Editing a minibinder against a chagasin domain protein

The target is Proteinase inhibitor I42 chagasin domain-containing protein.

Target sequence: MKKIFFYLIILFSFSCSFAQNKPTFSVVGNPINKEKLLKNKRLDISKIKVENISNKPIYLVWETVSNTFPKEWDCSMCQHGACQIGIPKGSAFNKLNADQQGFIAIHVIPVNKSGNGIVKFKIYDKANPDYAKILTFEVEVL

Starting binder: NNDEDEEKENMVDAAAFLVMRLARRLGIKLSPEEIKEIVKEVLEKVENYNDIEELEEKVEEVIKKL

Computed backbone of the complex, before any changes:
């Protein structure tokens, strides 16, 4: 009885190790968005899309891992489910169903301030955090 | 088709940003639901979903009535 229980525990551990690597989402196209604009641009819109590539609903989480945008730039961040002023630290997408795409969008008004800025987001499935992607928004303002 | 849906989505998000930006500048506090209603009214007035200047004008027009 005790020896059989030991074998069942070992088998469970081994099986869990084999099931861990299947991605549930992908980035649609290039994970790096590059924008080049003039300092008097009225509004710049840039977007990176993601897609649920699994057969189940998923819940993506995103975190801002770097932000070098000049403070003079007015910006907002919209993601699947909400828009916010500025570049927030992180949040969660609304549910992505099996055939649904999500996105992160960045809006920039340079307000006559030339410069360069980069924002990077780490994005992952809440259920599979070891599979993460970096979404990068690069903005050059002349 | 997909391009037109994306243009609308982008304009909704841009309108929300411009509404929040102008409201902040004017010292007007808006709830998320109020922002959504203002954006709806703005987009009813916009003829070209690619025209940011028109969008800015309509945002200003609607917010000044508050």
């Amino acid at each position: 009885m005790k020896k059989i229980f030991f074998y069942l525990i070992i088998l469970f551990s081994f099986s869990c190790s084999f099931a861990q690597n299947k991605p549930t989402f992908s980035v649609v196209g290039n994970p790096i968005n590059k924008e080049k604009l003039l300092k008097n641009k009225r509004l710049d819109i840039s977007k990176i899309k993601v897609e649920n590539i699994s057969n189940k609903p998923i819940y993506l989480v995103w975190e801002t891992v770097s932000n070098t945008f000049p403070k003079e730039w007015d910006c907002s961040m919209c993601q699947h489910g909400a828009c916010q002023i500025g570049i927030p630290k992180g949040s969660a997408f609304n549910k992505l169903n099996a055939d649904q795409q999500g996105f992160i969008a960045i809006h920039v008004i340079p307000v006559n301030k030339s410069g360069n800025g980069i924002v990077k987001f780490k994005i992952y499935d809440k259920a599979n955090p070891d599979y993460a992607k970096i979404l990068t928004f690069e903005v050059e303002v002349l | 088709n997909n391009d037109e849906d994306e243009e609308k989505e982008n304009m909704v998000d841009a309108a929300a940003f411009l509404v929040m930006r102008l409201a902040r500048r004017l010292g007007i506090k808006l709830s998320p639901e109020e922002i959504k209603e203002i954006v709806k009214e703005v987009l009813e007035k916009v003829e070209n979903y690619n025209d940011i200047e028109e969008l800015e004008e309509k945002v200003e027009e609607v917010i000044k009535k508050l």

All structures and binding outcomes here are computed predictions, not measurements.

1. If the binder is edited by E9→D/R21→E/E53→D, it is predicted to bind far less strongly. In the starting design, which remains the parent, these residues form salt bridges with target K47, D74 and R42, respectively. The variant cannot be placed reliably. An acid facing target D74 probably repels it, though shortening the other two side chains may also matter.

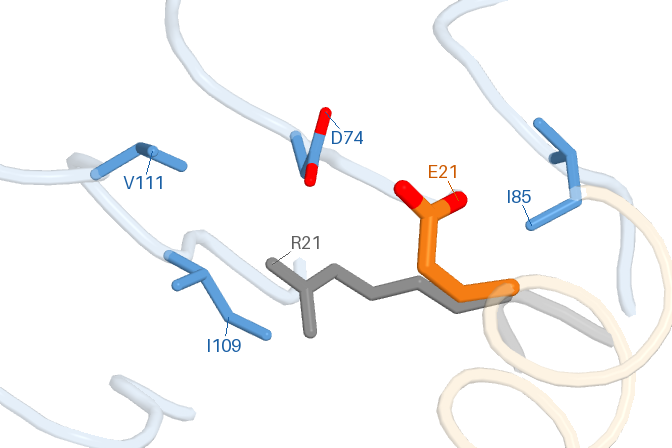
R21→E overlaid on the parent's pose, with the old side chain gray, the new one orange and target D74, I85, I109 and V111 blue. Here and below, any dashes link polar atoms that lie close in one sampled model; the text goes by what most predictions agree on, which may be fewer bonds.

2. With N10→H/D13→G/M20→Y, the modelled complex seems much more loosely bound. H10 gains a hydrogen bond to target H107, but G13 only grazes target C78 and C83, where D13 packed, and Y20 keeps target I85 while losing C83. Binder E6 and E9 also lose their salt bridges, so the cost may be spread along helix 1.

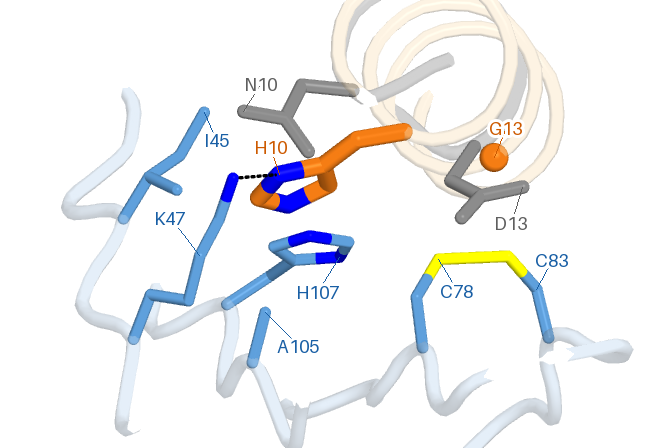
N10→H and D13→G near target K47, C78, C83 and H107, with the parent overlaid on the new pose.

3. What F17→Y/L18→I/E56→R does to predicted binding is weaken it greatly, leaving no dependable pose. In the parent, F17 lies against a broad patch including target L43, I85 and H107, L18 only brushes the target, and E56 pairs with target R42. Setting arginine against arginine is a plausible cause.

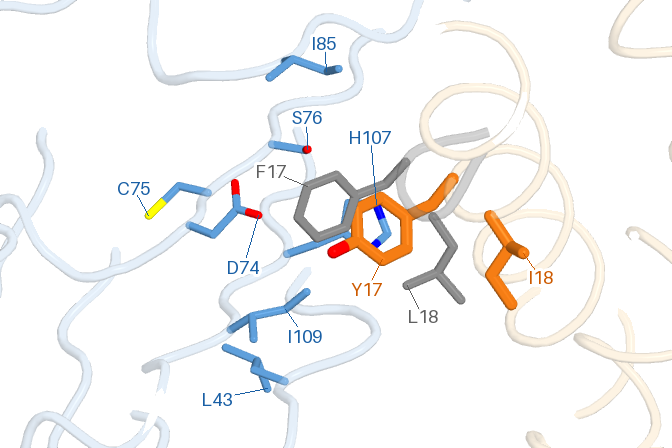
F17→Y and L18→I beside target L43, D74, I85, H107 and I109.

4. Next comes D13→S/A16→M/E56→F. Predicted verdict: a gain. S13 stays against target C78 and hydrogen-bonds to target H107, while M16 reaches target C83, where alanine had no steady contact. On helix 3, F56 trades a salt bridge for packing against target R42, L43 and I109, and on helix 1, E6 adds a bridge to target K47. More nonpolar contact probably helps, but no single edit can take the credit. This design becomes the parent.

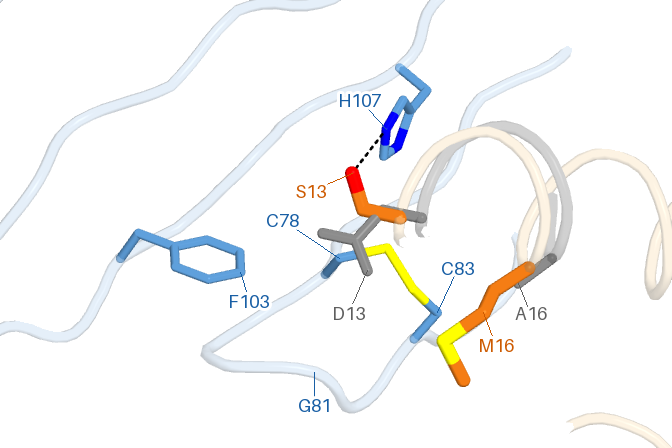
D13→S and A16→M near target C78, C83, F103 and H107.

5. If the parent is edited by F17→Y, it is expected to bind about as strongly. The ring keeps its neighbours, and the added hydroxyl hydrogen-bonds to target D74. That bond may only repay the cost of taking a polar group out of water. The parent keeps F17.

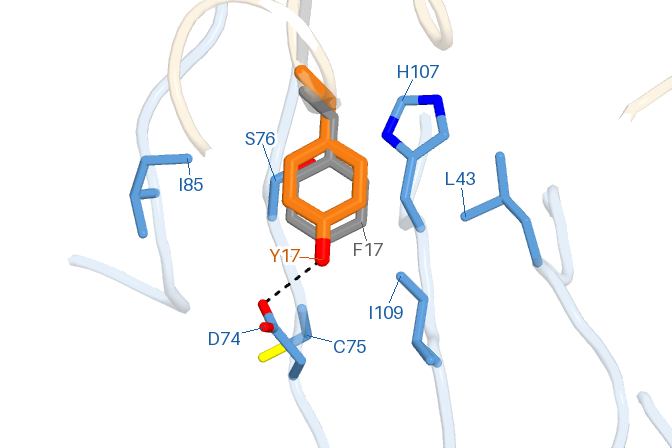
F17→Y among target L43, D74, S76, I85 and H107.

6. With S13→Y, the modelled complex seems more tightly bound. Serine's hydrogen bond to target H107 goes, but tyrosine spans target C78, C83 and F103 and hydrogen-bonds to the backbone of target G81. The ring likely covers nonpolar surface that serine cannot reach, while still finding a partner for its hydroxyl. Y13 is carried into the new parent.

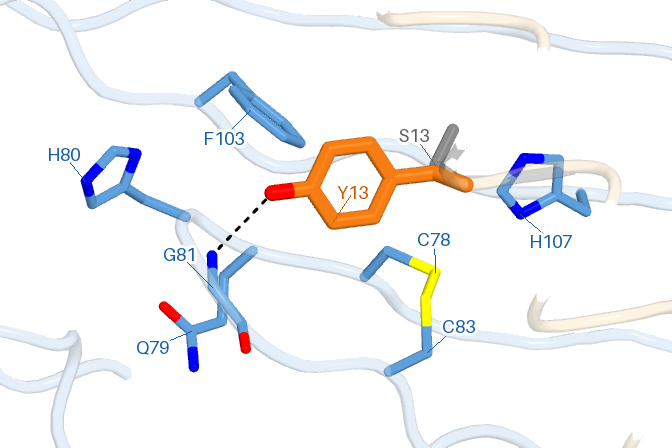
S13→Y beside target C78, G81, C83, F103 and H107.

7. What A14→V/R21→K/E53→D does to computed binding is weaken it sharply. K21 and D53 preserve the salt bridges to target D74 and R42. V14 presses on target L43, I45 and H107, which alanine only skimmed, and binder F56 loses its contact with target L43. Crowding by valine is possible, though this trial does not isolate it.

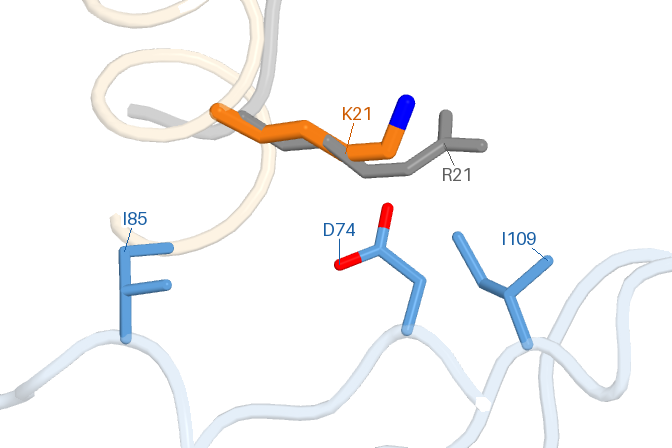
R21→K near target D74, I85 and I109.

8. F17→Y is tried again, now alongside binder Y13. Predicted verdict: neutral. The tyrosine hydrogen-bonds to both the side chain and the backbone of target D74 and keeps the ring's other contacts. Extra hydrogen bonds need not improve a design, and F17 stays.

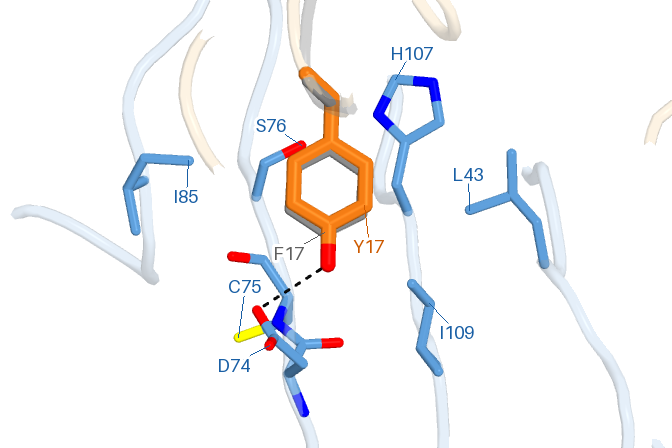
F17→Y with target D74, C75, S76, I85 and I109.

9. If the parent is edited by F56→D, it is predicted to bind far less strongly, with no trustworthy pose. Aspartate might in principle pair with target R42, but it cannot replace a ring lying across target R42, L43 and I109. A short, charged side chain probably suits the two nonpolar residues poorly.

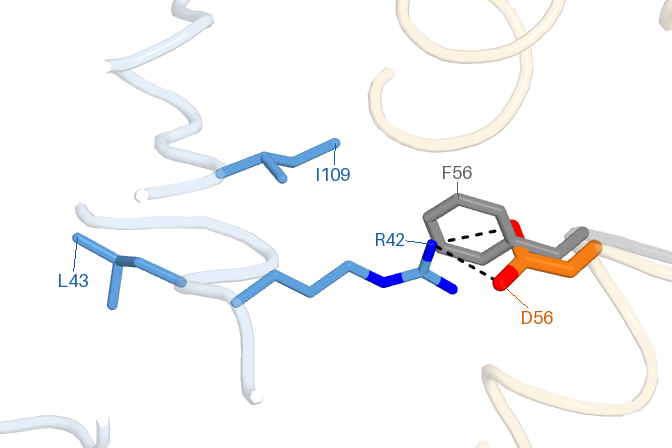
F56→D beside target R42, L43 and I109.

10. With E9→M/F17→Q/R25→K, the complex seems much more loosely bound in the prediction, and its arrangement is uncertain. The edits remove the acid that pairs with target K47, replace the central ring with a polar amide, and alter a salt-bridge partner of target D74. Losing the ring is a likely contributor, but the effects cannot be separated.

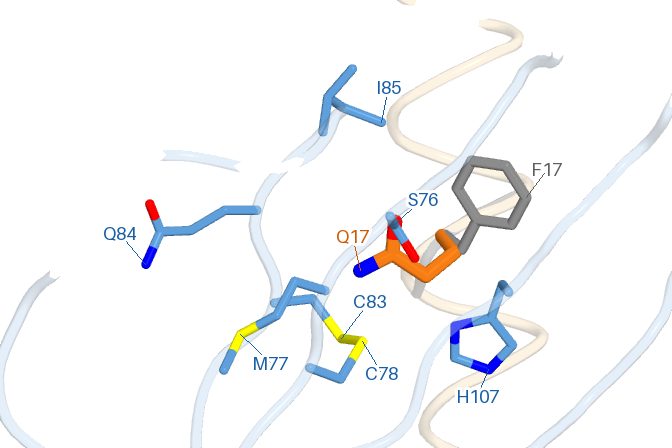
F17→Q overlaid on the parent's pose, near target S76, C78, I85 and H107.

11. What A14→L does to predicted binding is weaken it severely. Leucine packs against target L43 and H107, which alanine hardly reached, yet binder E9 loses its salt bridge to target K47. This single edit suggests that bulk here disturbs how helix 1 sits. A light contact does not always mean there is room to grow.

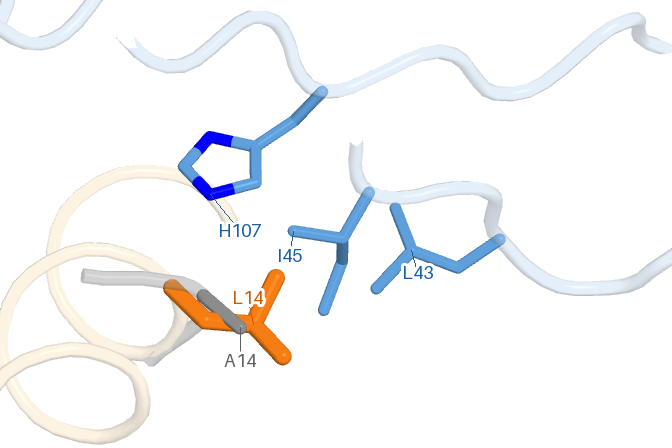
A14→L facing target L43, I45 and H107.

12. The edit here is A14→Y. Predicted verdict: a large loss. No reliable pose emerges, so the new contacts are unknown. Tyrosine may simply be too big for alanine's place beside target L43, I45 and H107.

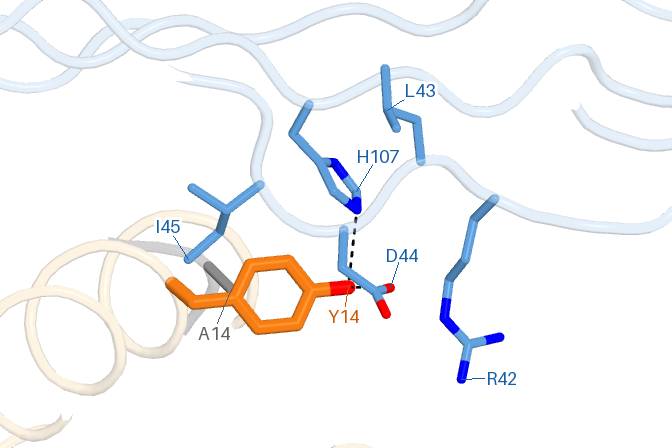
A14→Y near target R42, L43, I45 and H107.

13. If the parent is edited by E9→L/R24→E/I52→V, it is expected to bind much less strongly. L9 loses both the salt bridge to target K47 and the packing against target F103. E24 gives up a faint contact with target I85, while V52 still rests on target L43. The loss at binder position 9 is the most visible suspect, though unproven.

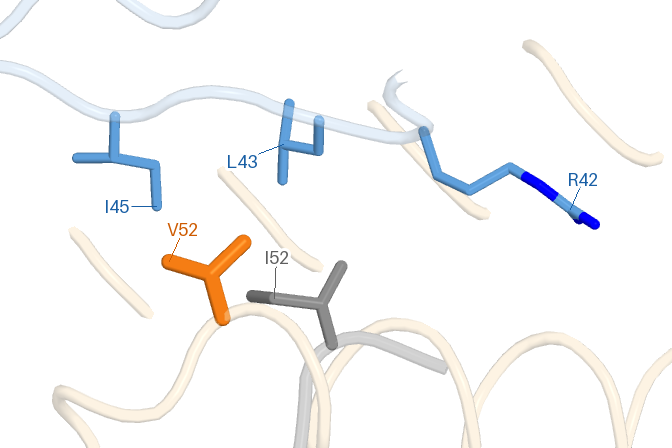
I52→V beside target R42, L43 and I45.

14. With F17→L/E53→S/F56→I, the modelled complex seems far more loosely bound and has no convincing pose. Two rings that share target L43 and I109 become smaller aliphatic groups, and serine cannot form a salt bridge with target R42. Nonpolar character alone may not replace the rings' size and shape, although the lost charge clouds that reading.

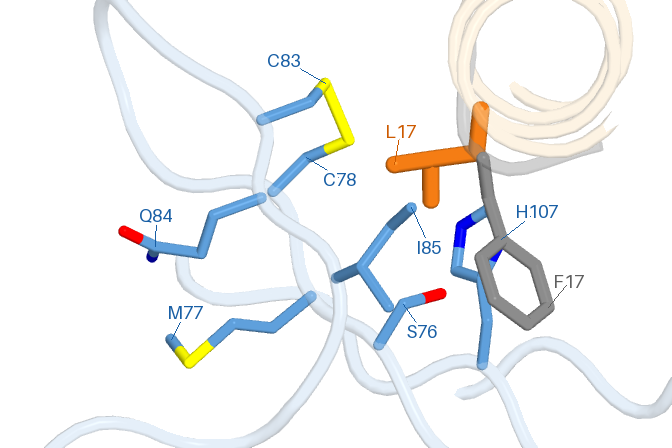
F17→L with target S76, C78, C83, I85 and H107.

15. What D5→E does to predicted binding is leave it about as it is. Neither acid makes lasting contact with the target from this spot early in helix 1, which probably explains the indifference. The edit is not kept.

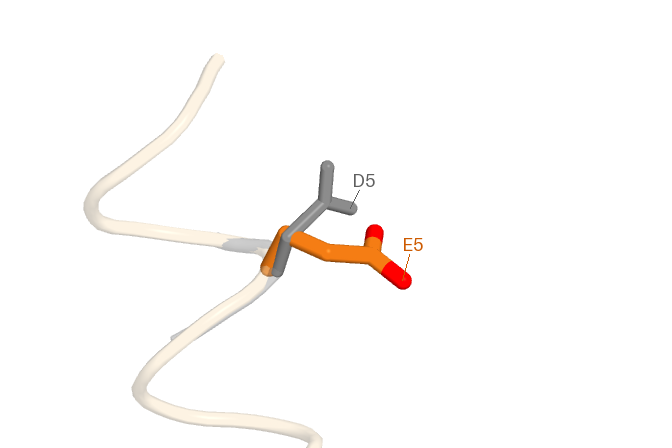
D5→E, with no target residue close enough to draw.

16. Now take R24→K. Predicted verdict: neutral. Arginine and lysine are both positively charged, and each only grazes target I85, so little changes at the interface. The parent keeps R24.

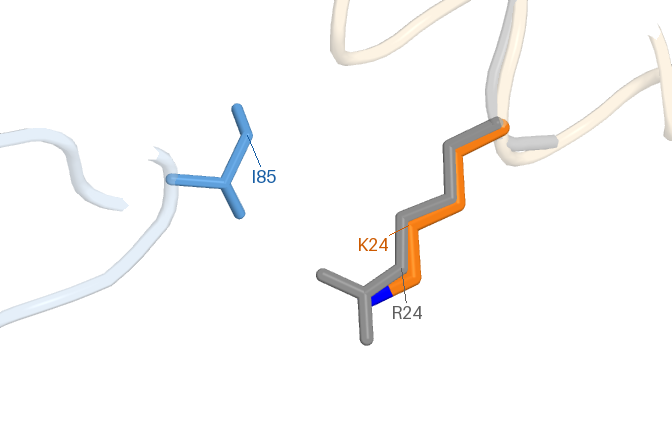
R24→K near target I85.

17. If the parent is edited by A14→F, it is predicted to bind far less strongly. The ring meets target R42 and H107, while binder N10 and I52 pick up contacts with target I45 and R42, respectively. These additions may reflect a binder shifted to make room, consistent with the other enlargements of A14.

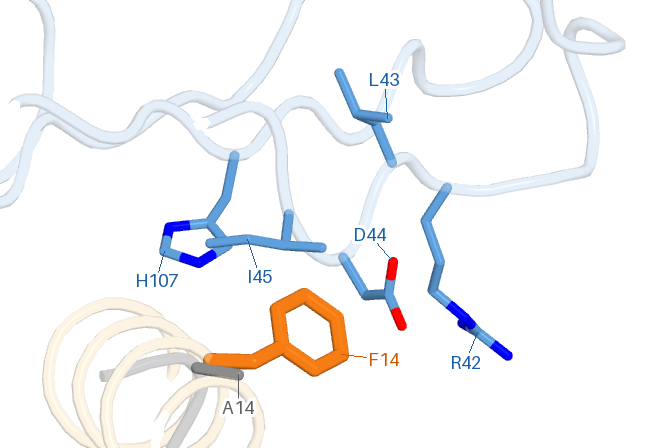
A14→F among target R42, L43, I45 and H107.

18. With N10→D/Y13→S/F17→Y, the modelled complex seems more loosely bound. D10 turns a hydrogen bond with target K47 into a salt bridge and touches target I45, and Y17 hydrogen-bonds to target D74. S13 regains its bond to target H107 but gives up target G81, C83 and F103. Since F17→Y alone is neutral and S13→Y alone helps, losing Y13 is the likeliest cause.

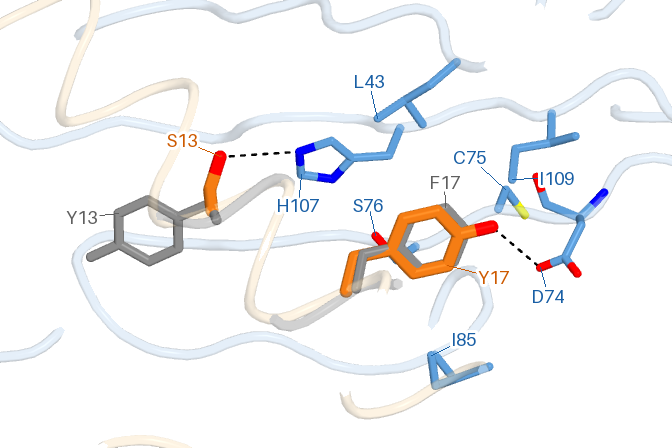
F17→Y and Y13→S, with target L43, D74, S76, I85 and H107.

The best design overall is the parent from trial 6. It carries D13→Y/A16→M/E56→F relative to the start and is predicted to bind far better, with a confidently modelled interface.

Final binder: NNDEDEEKENMVYAAMFLVMRLARRLGIKLSPEEIKEIVKEVLEKVENYNDIEELFEKVEEVIKKL

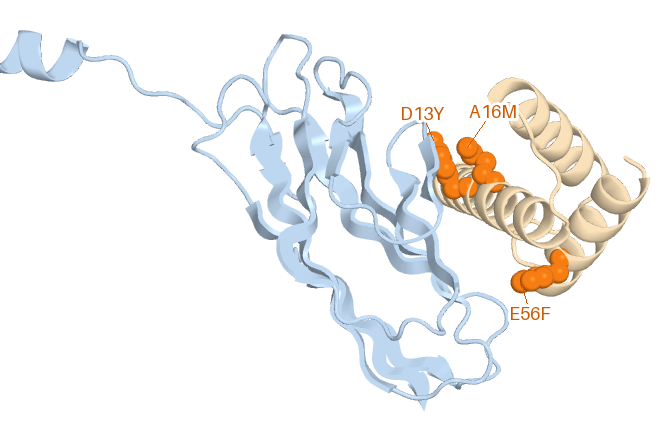
The whole final complex, with the target pale blue, the binder pale orange and the side chains that differ from the start as orange spheres.

Against this target, the predictions favor aromatic side chains at binder positions 13, 17 and 56. Tyrosine at 13 covers target C78, C83 and F103 and bonds to the backbone of G81. Phenylalanine or tyrosine at 17 occupies the patch around target I85 and H107, and phenylalanine at 56 covers target R42, L43 and I109. Binder M16, M20 and I52 extend this nonpolar face, though none is tested alone.

Around that core, the favored design keeps complementary charges: binder E6 and E9 toward target K47, with E6 also reaching K49, binder R21 and R25 toward target D74, and binder E53 toward target R42. The evidence for these pairs comes only from modelled contacts and combined edits. The predictions favor keeping binder position 14 as small as alanine. They disfavor aspartate at 56 and combinations that remove the rings or disrupt the charge pairs, while conservative edits at peripheral positions 5 and 24 make little predicted difference.